The target is the DNA protection during starvation protein of Porphyromonas gingivalis.

Target sequence: MKKILEVTGLKEQQVAPVVKGLSGLLADLQVYYSNLRGFHWNIRGAEFFVLHEQYEKMYDDLAGKIDEVAERILQLGGKPENRFSEYLKVAEVKEEHELVCAASTLKNVTDTLQIIMAKERAIAEVAGEAGDEVTVDLMIGFLSGQEKLVWMLSAYATK

Starting nanobody, numbered sequentially along the chain: QVQLVESGGGLVQTGDSLRLSCAASGRLALVYYMGWFRQAPGKERELVAAIRWKKEGTYYADFAKGRFTISRDNAKNMLYLRMSSLKPEDTAVYYCAADFDVYFTEDPDEWDYWGQGTQVTVSS

In silico complex, binder last:
Amino acid sequence: MKKILEVTGLKEQQVAPVVKGLSGLLADLQVYYSNLRGFHWNIRGAEFFVLHEQYEKMYDDLAGKIDEVAERILQLGGKPENRFSEYLKVAEVKEEHELVCAASTLKNVTDTLQIIMAKERAIAEVAGEAGDEVTVDLMIGFLSGQEKLVWMLSAYATK
Amino acid sequence: QVQLVESGGGLVQTGDSLRLSCAASGRLALVYYMGWFRQAPGKERELVAAIRWKKEGTYYADFAKGRFTISRDNAKNMLYLRMSSLKPEDTAVYYCAADFDVYFTEDPDEWDYWGQGTQVTVSS
Repeated sequence: MKKILEVTGLKEQQVAPVVKGLSGLLADLQVYYSNLRGFHWNIRGAEFFVLHEQYEKMYDDLAGKIDEVAERILQLGGKPENRFSEYLKVAEVKEEHELVCAASTLKNVTDTLQIIMAKERAIAEVAGEAGDEVTVDLMIGFLSGQEKLVWMLSAYATK
Repeated sequence: QVQLVESGGGLVQTGDSLRLSCAASGRLALVYYMGWFRQAPGKERELVAAIRWKKEGTYYADFAKGRFTISRDNAKNMLYLRMSSLKPEDTAVYYCAADFDVYFTEDPDEWDYWGQGTQVTVSS
């Protein structure tokens, strides 16, 4: 059977940096996902009902994106990591514990989105140079939702 | 995507010290490792030292341990190699390199971006 990249017409050497970038993004998204679940469980205060629901919606959406990234790695001939211990070794997003208030969790989410979006923009550029338009489109889709989220979180935190 | 420009090479005598610099620019968000490799005439490129770009961690070739120090300044996007107690066998072209892989490797063929190199010559 022909290898995946022989069929799709992408060159292995050209997409190798894309696979590397997506692998790093996967680790960051997994830590972010775990953090959001913690925020959902432990959020307290006057904004409880809004943020409890908001953080759940966010990690539900993120679960789909994690799957898309892992599957794109496979489509490019790579091997997605599934061990959480390995994610923690390489992720730039830091694992959080005991953040329970609106201000601290919102700051963490904003800081996390900055890390993630910078990687997504860089992956899109590398993918474009590799002729990997499908990965470009995937990253643009992620960025579109995340830019909207940043605007909404900024409006929410103003006061 | 990533541009790397080395400087600081030159002709020195045995026992001297020298500091190499590498200016990094472009899309550094994906860079996990920065490093120095060297290539002596007729030899393969070999790792000298590597550093995790945004976390803690350094790696040194055996010949470099105790004599060479890799460091970075992320505010200026600079990578450094301080070389001390230089020997004639350290004569080589020294290359700055960057890698997107989350896993470290000594294999130069696996590193994604390279500078043009700077010559270091150590006379007797």

All structures and outcomes here were computed, and none rests on a measured affinity.

The first variant combined R27H in the binder's CDR1, K54H in CDR2 and Y103F in CDR3. The predicted verdict on binding was much worse. In the starting design, R27 had lain against target A122 and formed a salt bridge with E125, K54 had paired with target E92, and Y103 had donated a hydrogen bond to target E81. The variant could not be placed reliably on the target. Histidine is shorter and mostly uncharged, so weakened salt bridges were a plausible cause, though no single change could be blamed.

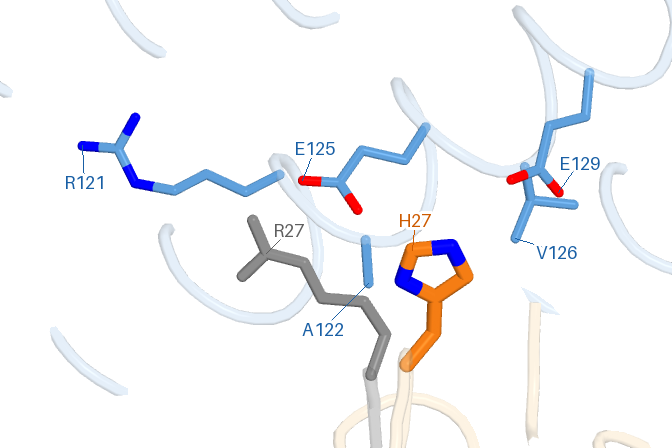
R27H near target A122, E125 and E129, with the old side chain in gray, the new one in orange and target residues in blue. Each close-up shows one of several predicted models, with close polar atoms joined by dashes; some don't hold up in repeat predictions, and the text doesn't count them.

A binder carrying Y32F in CDR1, with Y103F and Y113L in CDR3, roughly matched the parent sequence in predicted binding. F32 still rested on target G24 and V90 but gave up the tyrosine's hydrogen bond to K119. F103 lost the bond to target E81 and only grazed E86. L113 made no lasting contact, where Y113 had brushed target V126, and binder R27 stopped packing against E125. Neither hydroxyl at 32 or 103 seemed essential in this combination. The starting design remained the parent sequence.

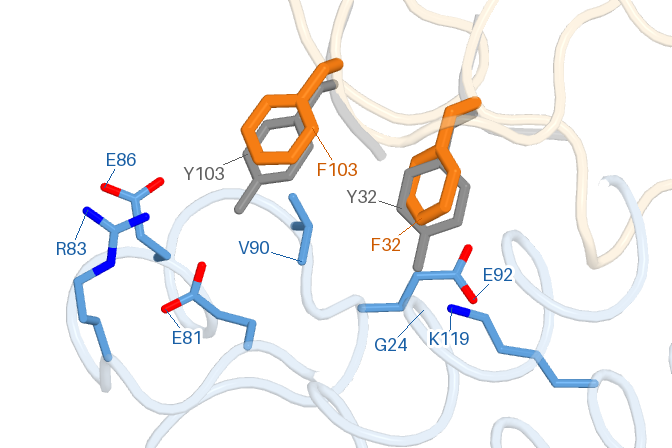
Y32F and Y103F among target residues including G24, E81, E86, V90 and K119.

The binder was next changed by F100L in CDR3, and predicted binding declined. F100 had sat against target P17 and K20, where a broad ring can cover a proline and the hydrocarbon stem of a lysine. Leucine offers less surface, which may have mattered in this background, but the model gave no dependable pose to confirm it. The change was dropped.

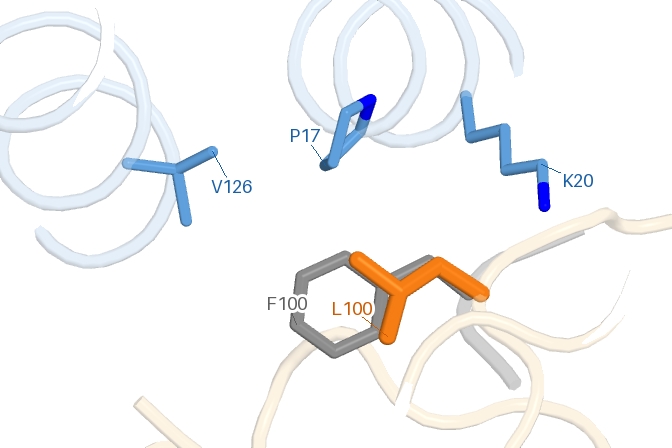
F100L beside target P17, K20 and V126.

For K54E in CDR2, the computed verdict was a large loss of binding. The binder's lysine had lain along E92, in a target loop, and formed a salt bridge with it. Glutamate would bring like charges together there, and repulsion probably explains why no convincing complex emerged. K54 was kept.

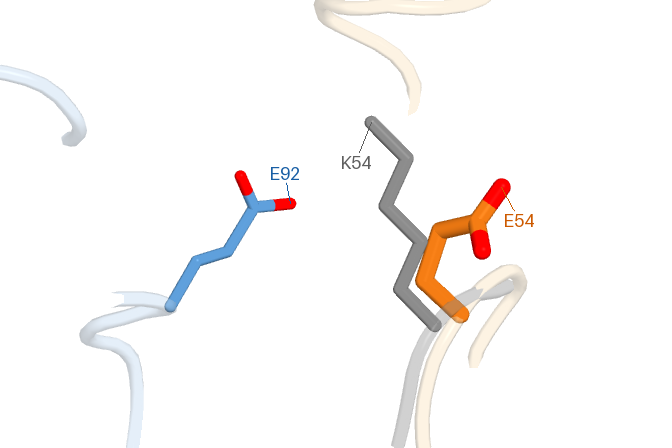
K54E next to target E92.

With A29S in CDR1, the binder fell far short of the parent sequence in predicted binding. A29 had made a small nonpolar contact with helical target residue A118, and the serine variant had no trustworthy pose. A hydroxyl may have been costly to bury against a methyl group that could not bond with it. The parent sequence stayed as it was.

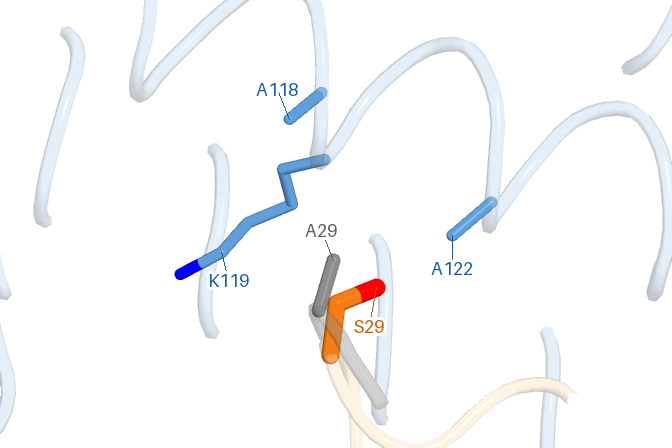
A29S near target A118, K119 and A122.

The neighboring CDR1 change, L30G, brought a severe predicted impairment and was discarded. L30 had nestled among target G21, K119, A122 and I123, a largely nonpolar patch on the helices. Glycine removed the whole side chain and would also loosen the loop. The variant's placement was uncertain, but the loss suggested that this patch needed a well-fitting hydrophobic group.

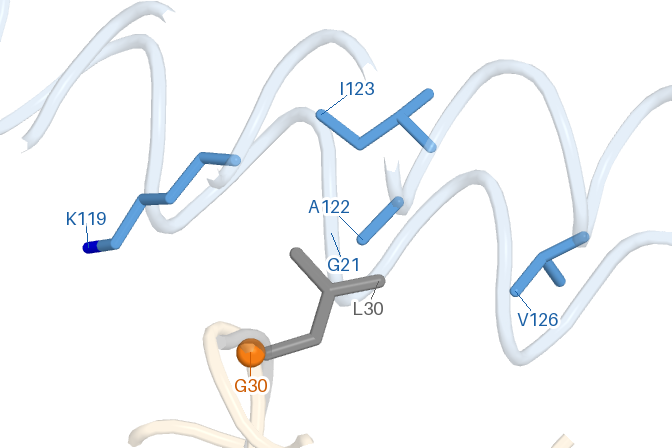
L30G, laid onto the earlier design's pose, with target G21, K119, A122 and I123.

D101T in CDR3 was judged much worse for predicted binding and was not retained. D101 had leaned on target K20 without a salt bridge, and the threonine variant yielded no reliable complex. That modest contact did not explain so large a loss. Threonine branches close to the backbone, so it may have crowded the loop or altered its shape.

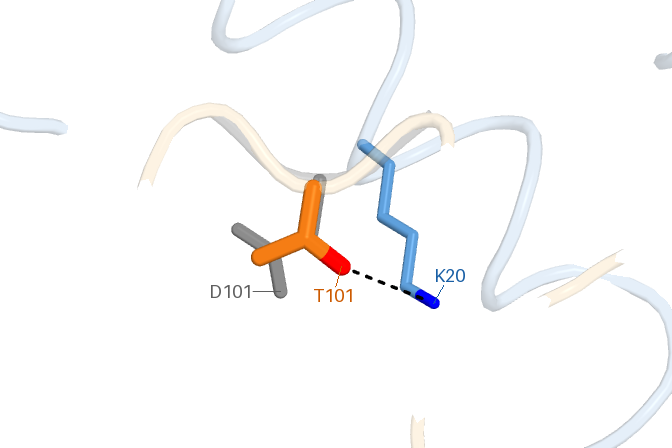
D101T beside target K20.

The binder bearing Y32E in CDR1 outperformed the parent sequence in predicted binding. Y32 had covered target G24 and V90 and hydrogen-bonded to K119, whereas E32 made no persistent contact. Other binder residues shifted. R27 gained packing and a salt bridge with target E129, L30 traded G21 and K119 for V126, and R52 lost its hydrogen bond to the K89 backbone. The benefit seemed to be indirect, perhaps because removing the ring let CDR1 settle differently. This variant became the parent sequence.

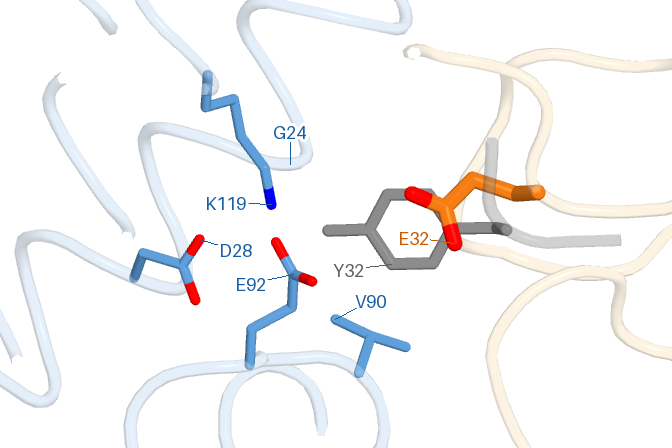
Y32E with nearby target residues including G24, V90 and K119.

The change D112E in CDR3 had essentially no net effect on predicted binding. D112 had pressed against target K20 and formed a salt bridge with it. The longer glutamate preserved that arrangement and also reached P17. Either acid could apparently satisfy the flexible lysine, and the extra reach added little. D112 stayed in the parent sequence.

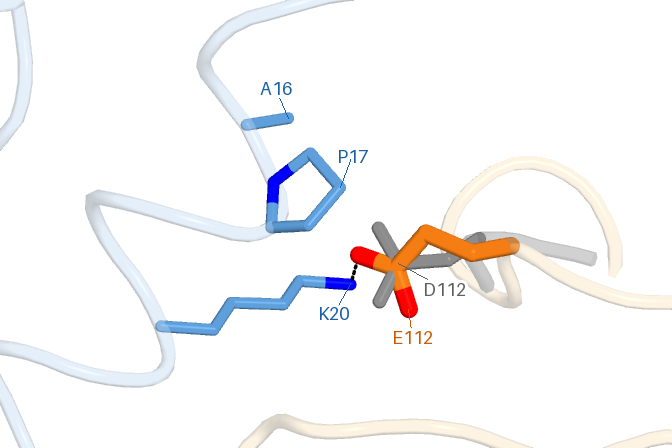
D112E near target A16, P17 and K20.

The modelled verdict on V102L in CDR3 was sharply worse binding. V102 had fitted against target G24 and V90, and the leucine variant found no credible position on the target. Both side chains are hydrophobic, so shape was the likelier problem: a close approach over a helical glycine may have left no room for a longer residue. Valine was retained.

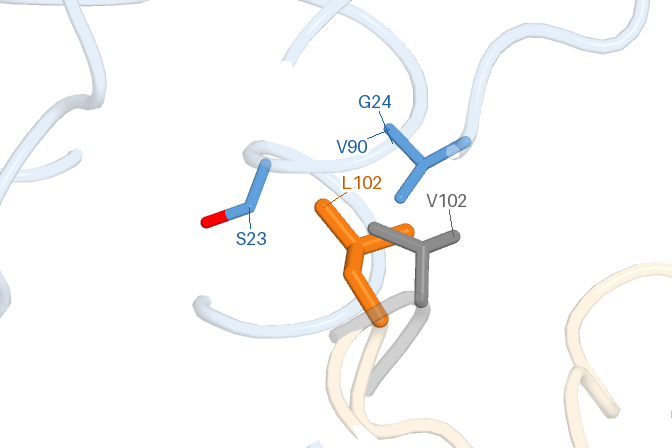
V102L against target S23, G24 and V90.

Carrying Y103V in CDR3, the binder was predicted to bind far less well than the parent sequence, which was kept. In that parent, Y103 had spread across target E81, E86 and V90, while the valine variant could not be docked with any certainty. Phenylalanine had been tolerated here alongside other changes, so the reach and flat face of the ring probably mattered more than its hydroxyl.

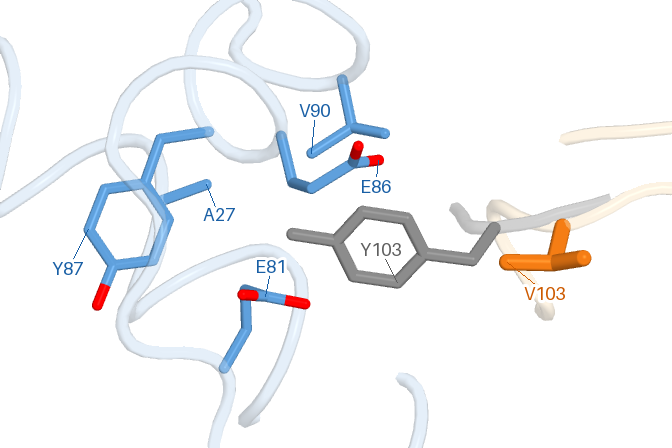
Y103V among target residues including E81, E86, Y87 and V90.

F100L was then made in the parent sequence containing E32, and what followed was weaker predicted binding. F100 had touched target P17, K20 and V126. L100 held on to P17 and K20 but no longer reached V126, which supported the idea that the smaller side chain left useful nonpolar surface uncovered. The variant was set aside.

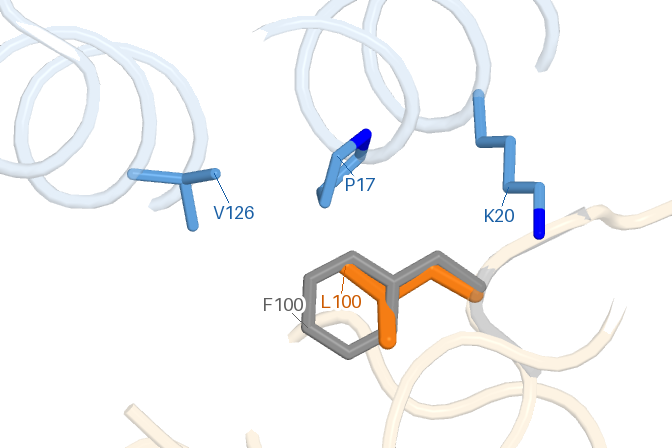
F100L in the E32 background, with target P17, K20 and V126.

For A29V in CDR1 together with F100L and D101G in CDR3, the predicted verdict was improved binding. A29 had only skimmed target A122, while V29 sat against A118, K119 and A122. L100 again kept P17 and K20 without V126, and G101 retained just a trace of the aspartate's contact with K20. Elsewhere in the binder, R27 regained A122, L30 regained K119, and R52 recovered its hydrogen bond to the K89 backbone. In exchange, R27 stopped packing against E129, L30 left V126, and K55 lost a hydrogen bond to the V90 backbone.

Since F100L alone had hurt, its companions apparently offset it or altered its setting. Valine may have filled the helical surface better, and glycine may have let CDR3 relax, but neither was tested alone. All three changes passed into the parent sequence.

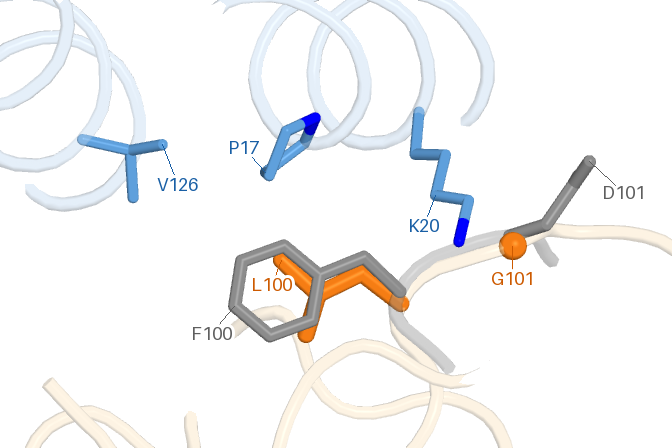
F100L and D101G near target P17, K20 and V126.

A variant with L30F in CDR1, plus D99V and E110D in CDR3, underperformed the parent sequence by a wide predicted margin and was abandoned. L30 had occupied the patch formed by target G21, K119, A122 and I123. D99 had formed a salt bridge with target K20, and the backbone of E110 had hydrogen-bonded to the same lysine. No dependable pose remained. Phenylalanine may have overfilled the patch, and valine removed a partner for K20, but these effects could not be separated from each other or from shortening E110.

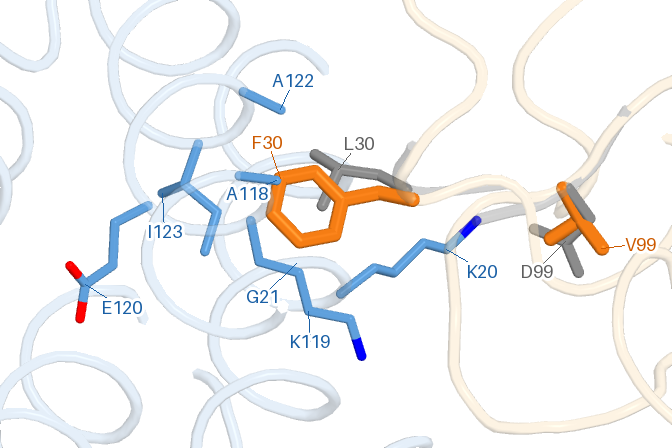
L30F and D99V, laid onto the earlier design's pose, with target residues including K20, G21, K119, A122 and I123.

The binder was changed by E106D in CDR3, leaving predicted binding about level. Neither the glutamate nor the aspartate had any sustained contact with the target. Shortening a side chain away from the interface while keeping its charge presumably disturbed little, and E106 was left in place.

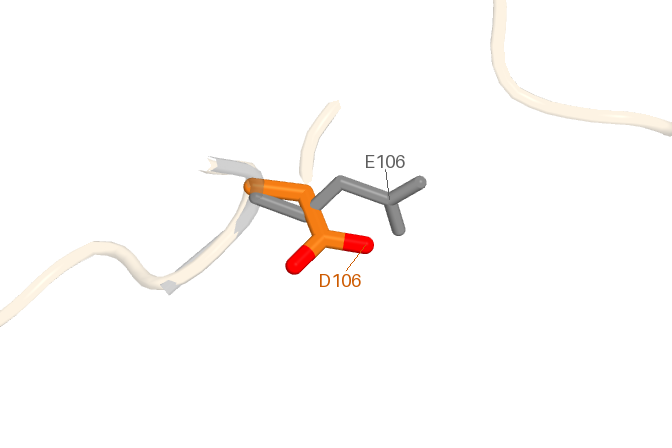
E106D, with no target residue close enough to be drawn.

With D112S in CDR3, the computed verdict was poorer binding. The aspartate had both lain against target K20 and paired with its charge, whereas serine offered only a hydrogen bond. Given that glutamate had served about equally well, the negative charge appeared to be what this position contributed. The parent sequence kept D112.

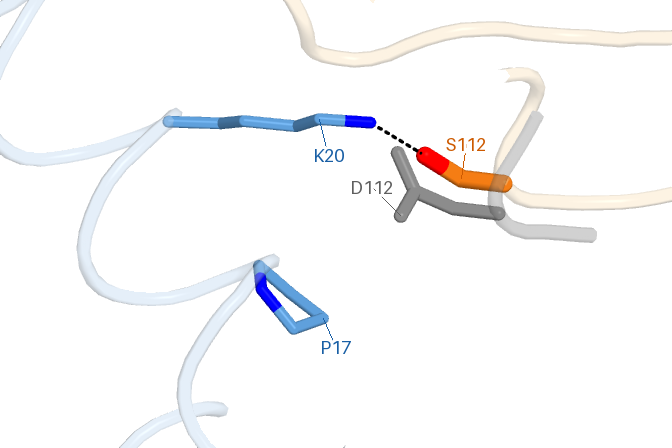
D112S beside target P17 and K20.

The binder carrying E32Q in CDR1 surpassed the parent sequence in predicted binding, and the change was kept. E32 had lightly touched target K119, while Q32 lightly touched G24 and V90. Binder K55 also lost its hydrogen bond to the K89 backbone. These faint contacts did not explain the gain. A neutral amide may simply have been easier than a carboxylate to accommodate beside a nonpolar surface.

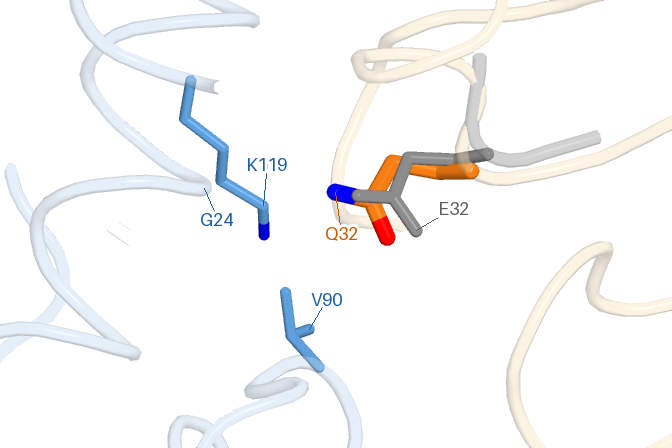
E32Q near target G24, V90 and K119.

That variant was the best design overall. It differed from the start by A29V, Y32Q, F100L and D101G, had a confidently modelled interface, and was predicted to bind far better.

Final sequence: QVQLVESGGGLVQTGDSLRLSCAASGRLVLVQYMGWFRQAPGKERELVAAIRWKKEGTYYADFAKGRFTISRDNAKNMLYLRMSSLKPEDTAVYYCAADLGVYFTEDPDEWDYWGQGTQVTVSS

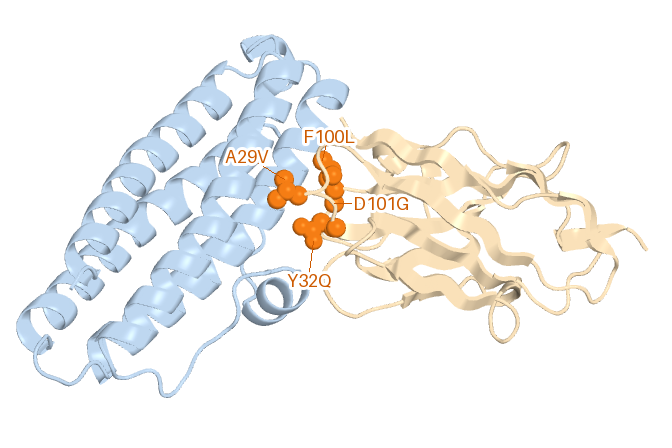
The whole final complex, with the target in pale blue, the binder in pale orange and the side chains that differ from the start as orange spheres.

The predictions favored a binder that matched the target's charges around a closely fitted nonpolar center. Target K20 drew salt bridges from binder D99 and D112 and a backbone hydrogen bond from E110, and position 112 did best with an acid of either length. The target's glutamates suited long basic side chains, with binder R27 at E125 and E129 and K54 at E92, although only the charge reversal at 54 was tested alone. Binder R52 and K55 added hydrogen bonds to the target backbone at L88, K89 and A91.

In the center, the models favored a small hydrophobic residue at binder position 29 against target A118 and K119, leucine at 30 against K119, A122 and I123, and valine at 102 against S23 and V90. Position 103 appeared to need an aromatic ring near target E81. At 32, glutamine was preferred to glutamate, and glutamate to tyrosine, despite making little direct contact. Position 100 covered target P17 and K20, but leucine there featured in a gain only alongside V29 and G101.

The predictions argued against an acid at binder position 54, serine at 29 or 112, glycine at 30, threonine at 101, leucine at 102, valine at 103, and F100L on its own.